Interviewer: The target is a peptide ABC transporter substrate-binding protein from Planctomycetia: MVRQISEADWRILRQLEPIARDRFCDRILSEVVGRATDATVGSHERYLAVYRLLEKRDRALSDAFDGLRRSTAFLQLARMRSLGLITEEEFARFSPETRQVVAVFSGDSQA

The starting design is an antibody Fv: VH: EVQLVESGGGLIQPGGSLRLSCAASGLTLSKYAISWVRQAPGKGLEWVSVLFTPSFMFYAGSVKGRFTISRDNSKNTLYLQMNSLRAEDTAVYYCARSRFQKGMDVWGQGTTVTVSS VL: DIQMTQSPSSLSASVGDRVTITCRASQSVNSYLNWYQQKPGKAPKLLIYAASSLQSGVPSRFSGSGSGTDFTLTISSLQPEDFATYYCQQTYEFPRFTFGPGTKVDIK

Predicted complex (target, then binder):
């Protein structure tokens, strides 16, 4: 039987998505500030470091958040969790089925 | 050592049924998403089905309603029950651990299903 | 459904050549794109996941690039053991994990 995320869990994810996105952007902005203000590195190299950082982080941001819909929800929730953007308390709000699917989907939780 | 071993392939007539098995060692199947992928002679790879949990599984449109994926945790074995078989189901069938964020990293050796008169 | 294409469908190259294989998705798959190598009579082997991440144990001559709809697998210096068929696979449009049609690499 083909299944997707329950409507109850989808509503929880929609509420958490903008919070998780903001957390990631805050983390990225902190990294940018660190790179931009490192007085031990010349200005041109600092500029390049910021550019490369943003390139890499934009891919991660896109993978976690872009195109979020019911058919991608488990994948993107798993990605948000792997990036540390969802607290354990927030994750506990999802149904046991969703939590198990996300754990199995990531494949990293149990050796 | 992580290993997946398929079995149960053979020659069957159109309309027949067959059950494939995928026995795992070195990993607990219930902790991972496991897929069936098939390859017709001289053709490319085609994803067939994936099992996440007993209540959460998916099928390719070409097999939906005819094939059933399941797992027996006590035997650490995945199954593919294939009913109403057709000539186009002829293929080598692989099981694979599906780590969707990190790819299909463990594959079995395959078992061959031939559907012909 | 997301359709995957690969080009070329086959190629022949000499040992030491740089080989480039392209994969195109009919709509964006972000970075959810894997590459597999398959030798005759054997199961596929994962080479690259997440568009550009090299799987453990895969030689560094293999690399992947791209995001969205266009992806490239590069073999920087072709070796005799690289004779195989190469498949891309998208895992973005769950649950249909679509493979590309494959690219056969022959070595003289």
């Amino acid at each position: 039987m083909v299944r997707q995320i329950s409507e109850a869990d989808w509503r929880i994810l929609r509420q958490l998505e903008p919070i998780a996105r903001d957390r990631f952007c805050d983390r990225i902005l902190s990294e940018v500030v660190g790179r931009a203000t490192d007085a031990t590195v010349g200005s041109h190299e600092r500029y390049l470091a910021v550019y490369r950082l943003l390139e890499k982080r934009d891919r991660a941001l896109s993978d976690a958040f872009d195109g979020l819909r019911r058919s991608t929800a488990f994948l993107q929730l798993a990605r948000m969790r792997s990036l540390g953007l969802i607290t354990e308390e927030e994750f506990a709000r999802f149904s046991p089925e969703t939590r198990q699917v996300v754990a199995v989907f990531s494949g990293d939780s149990q050796a | 050592e992580v290993q997946l071993v398929e079995s149960g392939g053979g020659l069957i007539q159109p309309g027949g049924s067959l059950r494939l098995s995928c026995a795992a060692s070195g990993l607990t199947l219930s902790k991972y998403a496991i897929s069936w992928v098939r390859q017709a002679p001289g053709k490319g790879l085609e994803w067939v089905s994936v099992l996440f949990t007993p209540s959460f599984m998916f099928y390719a449109g070409s097999v939906k309603g005819r094939f059933t994926i399941s797992r027996d945790n006590s035997k650490n074995t995945l199954y593919l029950q294939m009913n109403s078989l057709r000539a186009e189901d002829t293929a080598v069938y692989y099981c694979a651990r599906s780590r969707f964020q990190k790819g299909m990293d463990v594959w079995g050796q395959g078992t061959t299903v031939t559907v012909s008169s | 459904d997301i359709q995957m294409t690969q080009s070329p469908s086959s190629l022949s190259a000499s040992v030491g050549d740089r080989v480039t294989i392209t994969c195109r998705a009919s709509q964006s798959v972000n970075s959810y794109l894997n590459w597999y190598q398959q030798k005759p009579g054997k199961a596929p082997k994962l080479l690259i996941y997440a568009a550009s991440s090299l799987q453990s144990g895969v030689p560094s001559r293999f690399s992947g690039s791209g995001s969205g709809t266009d992806f490239t697998l590069t073999i920087s210096s072709l070796q005799p053991e690289d004779f195989a068929t190469y498949y891309c696979q998208q895992t973005y449009e769950f649950p249909r994990f679509t493979f590309g049609p494959g690219t056969k690499v022959d070595i003289k």

How does it sit?

Designer: It lies against a largely helical surface. Numbering sequentially along each chain, heavy-chain Phe52 and Phe100 and light-chain Phe94 gather around target Phe105. Light-chain Tyr32 rests on target Asp63 and Leu75, while heavy-chain Arg99 and light-chain Glu93 form salt bridges with target Asp108 and Arg69, respectively. All structures and effects on binding here are a prediction model's presumably reasonable guesses, not measurements.

Interviewer: What does light-chain Tyr32→His do?

Designer: It is a predicted loss. Tyrosine packs against target Asp63 and Leu75 and hydrogen-bonds to the Asp63 backbone. With histidine, the antibody has no reliable placement, perhaps because the smaller ring cannot do both jobs.

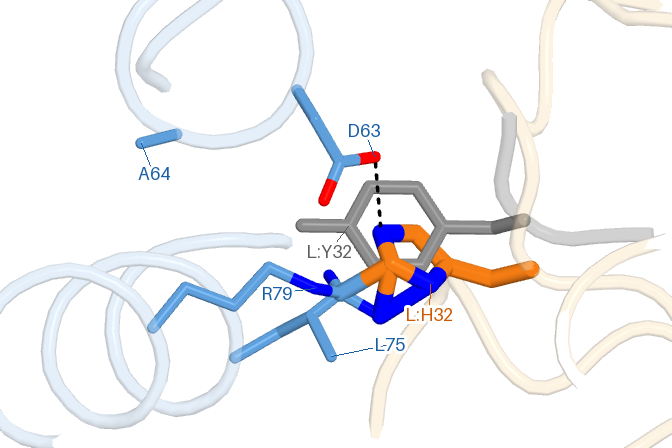
Light-chain Tyr32→His near target Asp63 and Leu75, with the old side chain gray, the new one orange and target residues blue. These views use one predicted model apiece and draw its polar contacts as dashes; only those that persist from model to model count as bonds in the text.

Interviewer: And heavy-chain Gln101→Glu + light-chain Asn30→Leu?

Designer: The pair scores above the start and becomes the best design so far. Glu101 hydrogen-bonds to target Ser82, where glutamine leaned on Arg79. Leu30 trades a hydrogen bond to the target's Ser62 backbone for packing against Asp63 and Asp66. Heavy-chain Phe100 also gains a backbone hydrogen bond with target Phe105. Neither replacement can be credited alone.

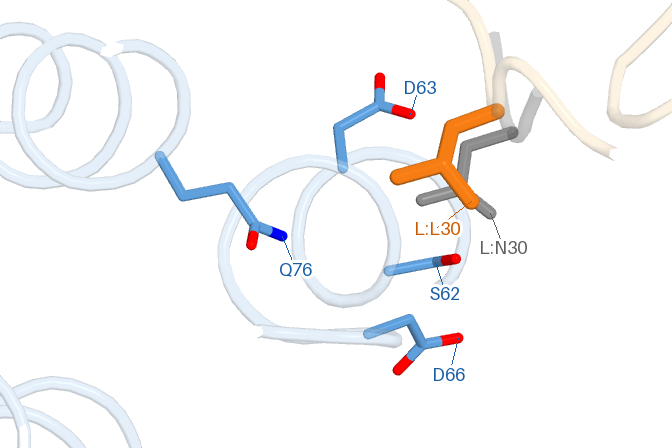
Light-chain Asn30→Leu beside target Ser62, Asp63 and Asp66.

Interviewer: What about heavy-chain Phe52→Ser on top of that?

Designer: It is predicted to bind better and is kept. Phenylalanine covers target Val101, Val104 and Phe105; serine reaches only Phe105. However, heavy-chain Ala33 and Val50 now meet Phe105, and heavy-chain Phe100 shifts toward target Phe74. The freed space may let these neighbors settle closer.

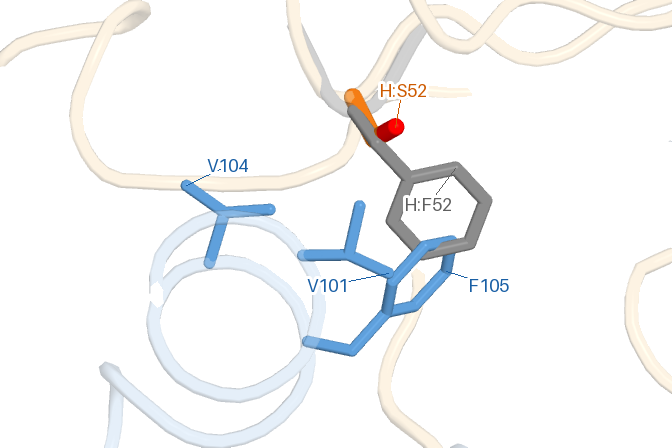
Heavy-chain Phe52→Ser beside target Val101, Val104 and Phe105.

Interviewer: How does heavy-chain Phe100→Val + light-chain Glu93→Asp fare?

Designer: It scores far below the best design so far. Valine holds on to target Leu75 and Phe105, including the backbone hydrogen bond, but gives up Phe74 and Ala78. Aspartate, shorter than glutamate, loses the salt bridge to target Arg69. Either could be responsible.

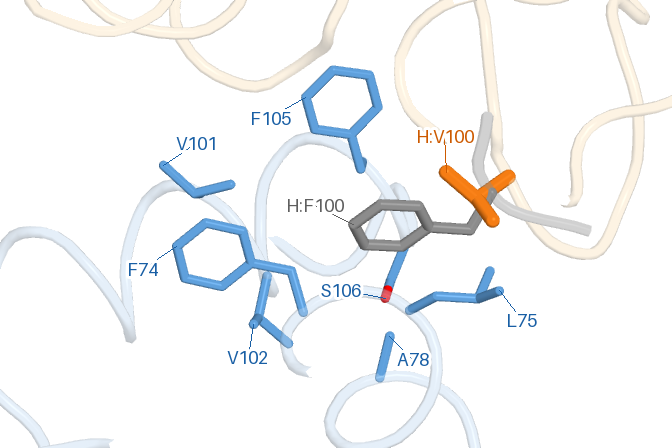
Heavy-chain Phe100→Val among target Phe74, Leu75, Ala78 and Phe105.

Interviewer: Take heavy-chain Ala33→Gln + heavy-chain Ser55→Gly + light-chain Tyr92→Ser.

Designer: That is a much poorer predicted binder, and its position is uncertain. Before, Ala33 sits against target Val104 and Phe105, Ser55 hydrogen-bonds to Glu97, and Tyr92 touches Thr72 and hydrogen-bonds to the Gly67 backbone. Glutamine might crowd its site, while glycine and serine remove contacting atoms.

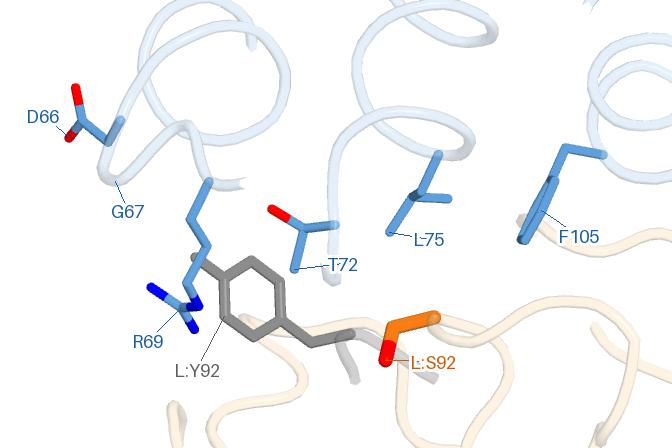
Light-chain Tyr92→Ser near target Gly67, Arg69 and Thr72.

Interviewer: What comes of heavy-chain Ser52→Phe + heavy-chain Thr53→Asn + light-chain Glu93→Gln?

Designer: A large predicted loss. Phe52 adds contact with target Val104, but heavy-chain Ala33 and Val50 leave Phe105. Asn53 only grazes target Gln100 and Val101, where threonine rested, and neutral Gln93 drops the Arg69 salt bridge. The blame cannot be divided.

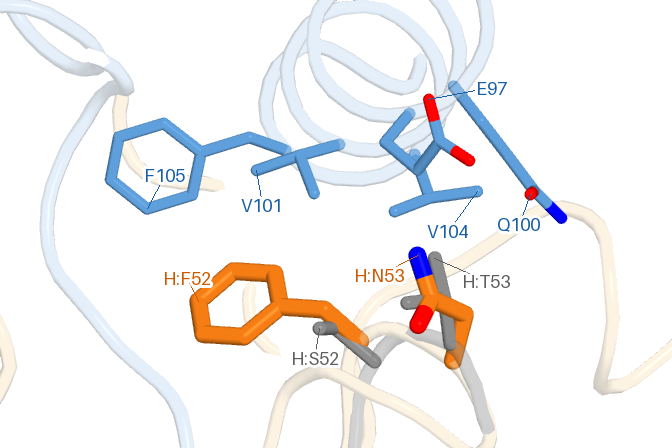
Heavy-chain Ser52→Phe + Thr53→Asn near target Gln100, Val101, Val104 and Phe105.

Interviewer: And heavy-chain Phe100→Val by itself?

Designer: The predicted effect is strongly negative. Contact with target Phe74 and Ala78 disappears again, so valine alone is enough for a large loss. In this setting, it seems too small to replace the ring.

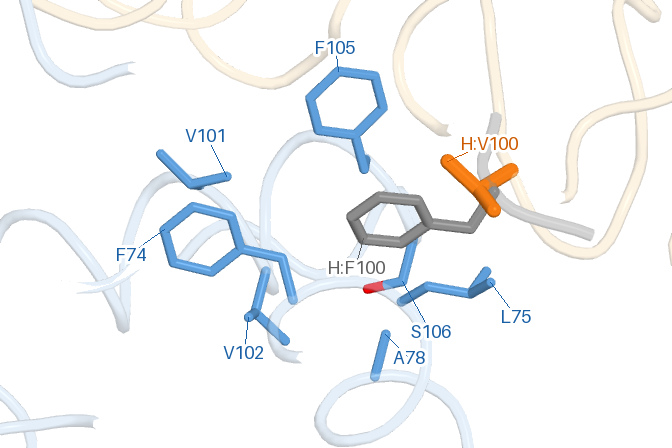
Heavy-chain Phe100→Val with target Phe74, Leu75, Ala78 and Phe105.

Interviewer: What about heavy-chain Ser52→Phe + light-chain Thr91→Leu + light-chain Glu93→Asp?

Designer: This is a predicted gain, and all three carry forward. Phe52 again spans target Val101, Val104 and Phe105, and heavy-chain Phe100 moves from Phe74 toward Arg79, Ser82 and Ser106. Leu91, like threonine, merely brushes target Leu75, and Asp93 makes no lasting contact. The Arg69 salt bridge thus looks dispensable here, though the contacts do not reveal which replacement helps.

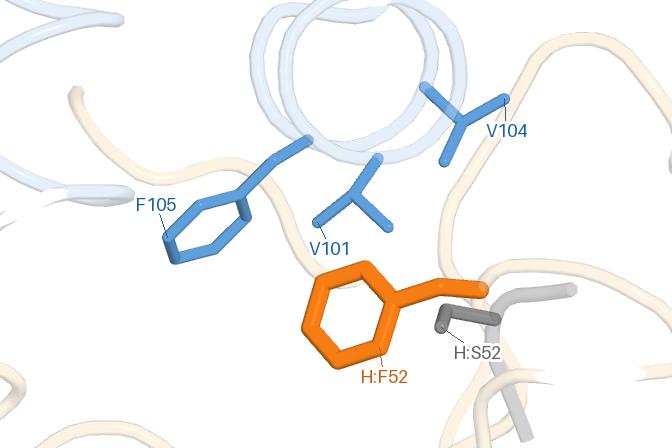
Heavy-chain Ser52→Phe against target Val101, Val104 and Phe105.

Interviewer: Does light-chain Leu30→Lys change anything?

Designer: Predicted binding is about the same, so leucine stays. Leucine touches target Asp63; lysine also reaches Ser62 and Asp66 and hydrogen-bonds to their backbones. The cost of drawing a flexible, charged group out of water may offset those bonds.

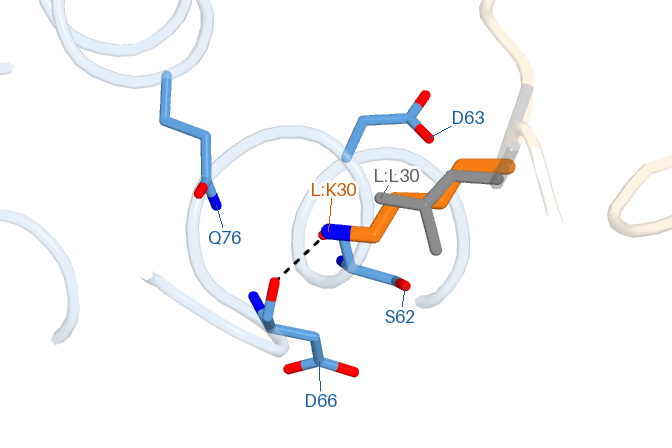
Light-chain Leu30→Lys near target Ser62, Asp63 and Asp66.

Interviewer: And heavy-chain Phe58→Leu?

Designer: It scores level with the best design so far and is not adopted. Either side chain lies against target Arg3, suggesting this contact does not need an aromatic ring.

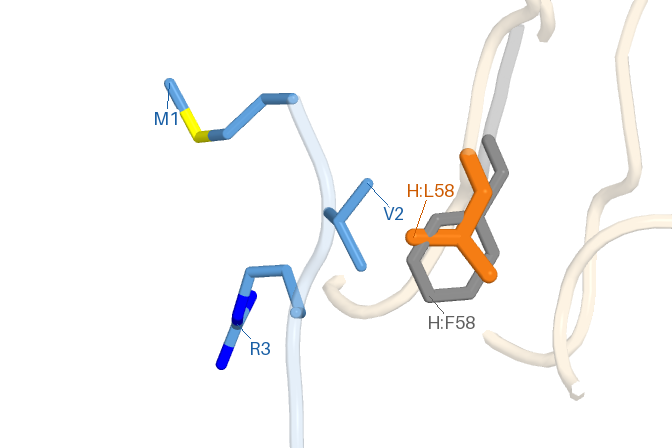
Heavy-chain Phe58→Leu beside target Met1, Val2 and Arg3.

Interviewer: How about heavy-chain Phe58→Asp + light-chain Leu30→Ile?

Designer: It is predicted to bind worse. Asp58 adds a salt bridge to target Arg3, and Ile30 keeps leucine's contact with Asp63. Elsewhere, heavy-chain Glu101 loses a salt bridge to target Arg79, and heavy-chain Phe56 leaves Glu97. Those losses may outweigh the new charge pair.

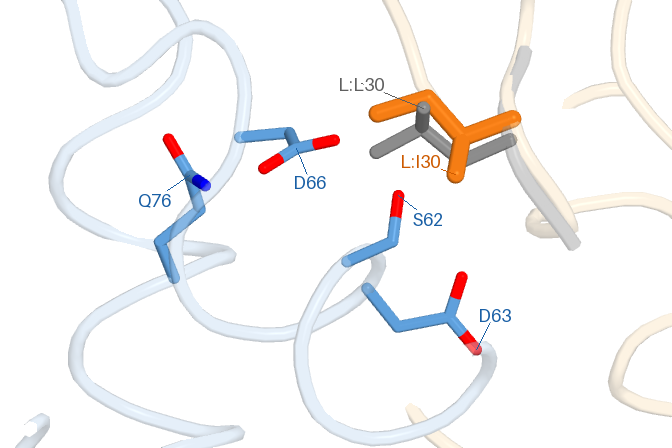
Light-chain Leu30→Ile near target Ser62, Asp63 and Asp66.

Interviewer: What does heavy-chain Phe100→Val do in the present design?

Designer: It gives a better predicted binder, now the best design so far. Valine keeps target Ala78, Arg79 and Phe105, with the backbone hydrogen bond, while releasing Leu75, Ser82 and Ser106. Light-chain Tyr32 gains target Arg79, though heavy-chain Glu101 loses its salt bridge there.

Both earlier valine designs have serine at heavy-chain 52. Perhaps the restored Phe52 supplies enough bulk around target Phe105 for a smaller neighbor to suit, but light-chain Leu91 is also new.

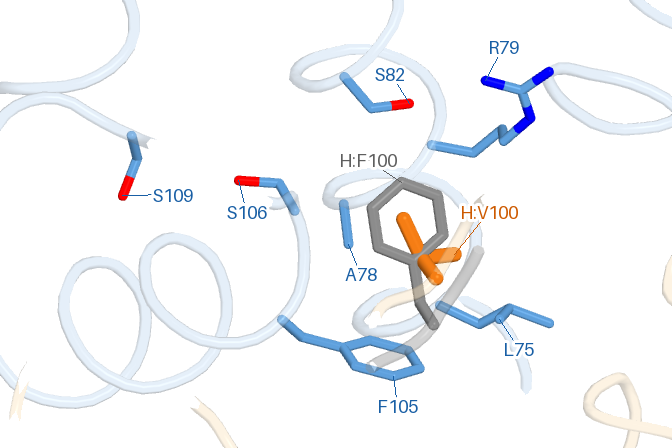
Heavy-chain Phe100→Val near target Ala78, Arg79 and Phe105.

Interviewer: What follows from heavy-chain Phe58→Glu?

Designer: The predicted effect is neutral, and phenylalanine remains. The ring now touches target Val2, whereas glutamate finds no stable partner. Light-chain Pro95 also leaves Val2, while light-chain Ser52 gains a hydrogen bond to target Arg59. The Val2 contact appears to matter little.

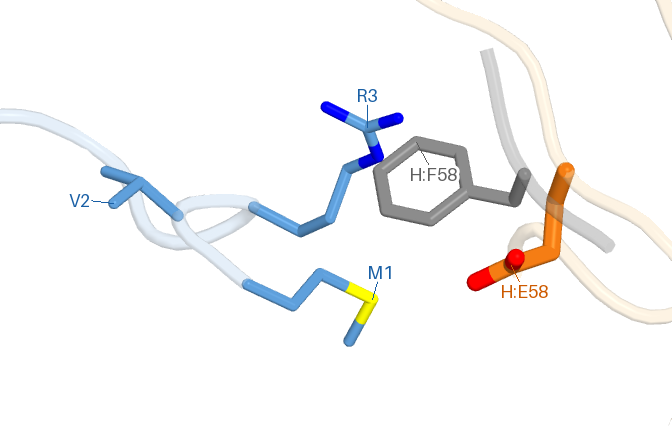
Heavy-chain Phe58→Glu beside target Met1, Val2 and Arg3.

Interviewer: And heavy-chain Arg99→Lys?

Designer: There is essentially no predicted change, so arginine stays. Its starting salt bridge is already gone, and both residues only skim target Phe105, Gly107 and Asp108. Exchanging positive side chains probably disturbs little there.

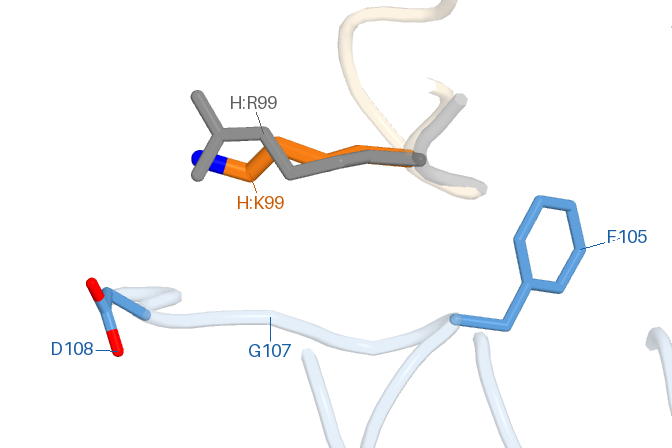
Heavy-chain Arg99→Lys near target Phe105, Gly107 and Asp108.

Interviewer: Consider heavy-chain Phe56→Pro + light-chain Leu91→Thr + light-chain Phe97→Thr.

Designer: It is predicted to bind far worse, with no dependable binding arrangement. Beforehand, Phe56 packs against target Arg3, Phe74 and Val101, Phe97 meets Phe105, and Leu91 lightly touches Leu75 and Phe105. Losing so much nonpolar surface plausibly hurts, and proline may distort its loop, but no single cause is isolated.

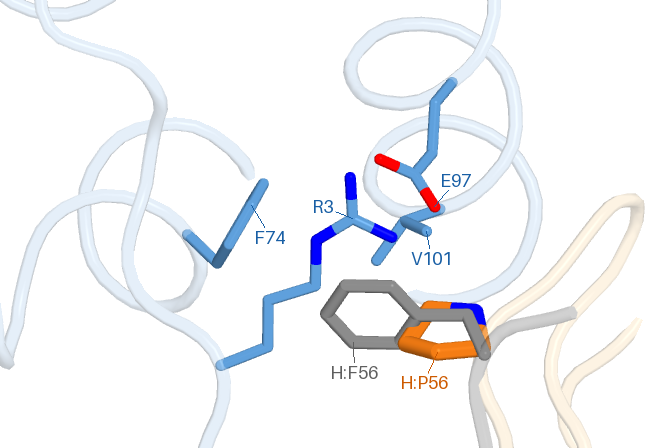
Heavy-chain Phe56→Pro, laid onto the earlier design's pose, near target Arg3, Phe74 and Val101.

Interviewer: What about light-chain Phe94→Ile?

Designer: The predicted loss is large. Isoleucine retains target Leu75 and Phe105 but misses Phe74. Heavy-chain Phe52 also loses target Val101, and heavy-chain Val100 loses Ala78 and Arg79, despite new hydrogen bonds elsewhere. The flat ring seems to support the whole cluster in a way a branched side chain cannot.

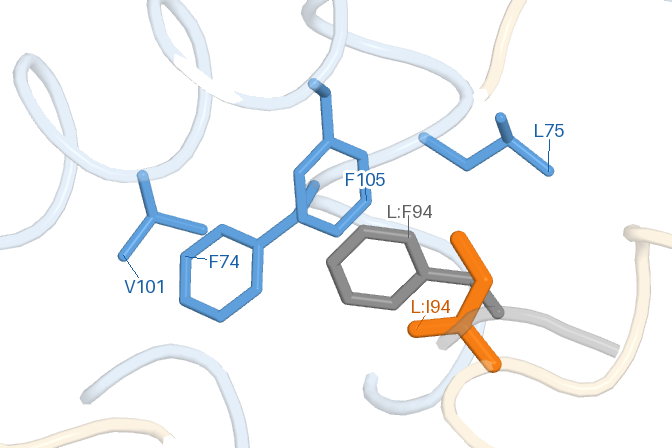
Light-chain Phe94→Ile among target Phe74, Leu75 and Phe105.

Interviewer: Which design is best overall?

Designer: The one carrying heavy-chain Phe100→Val + heavy-chain Gln101→Glu + light-chain Asn30→Leu + light-chain Thr91→Leu + light-chain Glu93→Asp. It is predicted to bind far better than the start, with a confidently modelled interface.

Its sequence is: VH: EVQLVESGGGLIQPGGSLRLSCAASGLTLSKYAISWVRQAPGKGLEWVSVLFTPSFMFYAGSVKGRFTISRDNSKNTLYLQMNSLRAEDTAVYYCARSRVEKGMDVWGQGTTVTVSS VL: DIQMTQSPSSLSASVGDRVTITCRASQSVLSYLNWYQQKPGKAPKLLIYAASSLQSGVPSRFSGSGSGTDFTLTISSLQPEDFATYYCQQLYDFPRFTFGPGTKVDIK

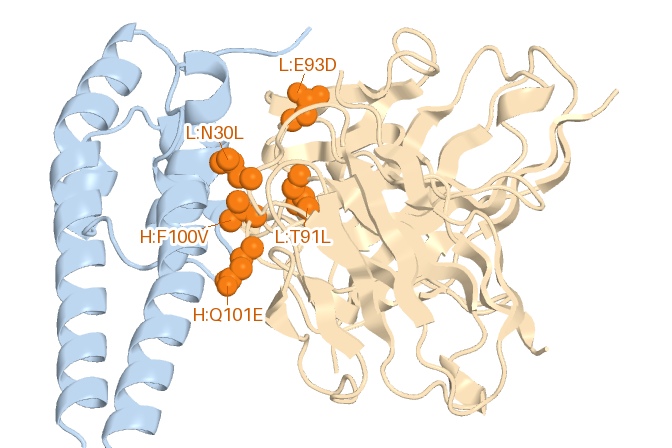
The final complex, with the target pale blue, the binder pale orange and side chains differing from the start as orange spheres.

Interviewer: What does this target want from a binder?

Designer: The predictions favor nonpolar packing around target Phe105, Phe74, Leu75 and Val101. Single replacements support keeping the rings of light-chain Phe94 and Tyr32. Heavy-chain Phe56 and light-chain Tyr92 and Phe97 also look worth keeping, though they change only in combinations. Heavy-chain Ala33 and Val100 hydrogen-bond backbone to backbone with target Val104 and Phe105, and position 33 probably needs to stay small.

Side-chain size depends on neighbors: at heavy-chain 100, phenylalanine is favored alongside heavy-chain Ser52, but valine in the design with heavy-chain Phe52 and light-chain Leu91. Heavy-chain 58 and 99 and light-chain 30 tolerate some variation. The predictions argue against shrinking heavy-chain 52 and 100 together, or assuming that an extra salt bridge or hydrogen bond at the edge will improve binding.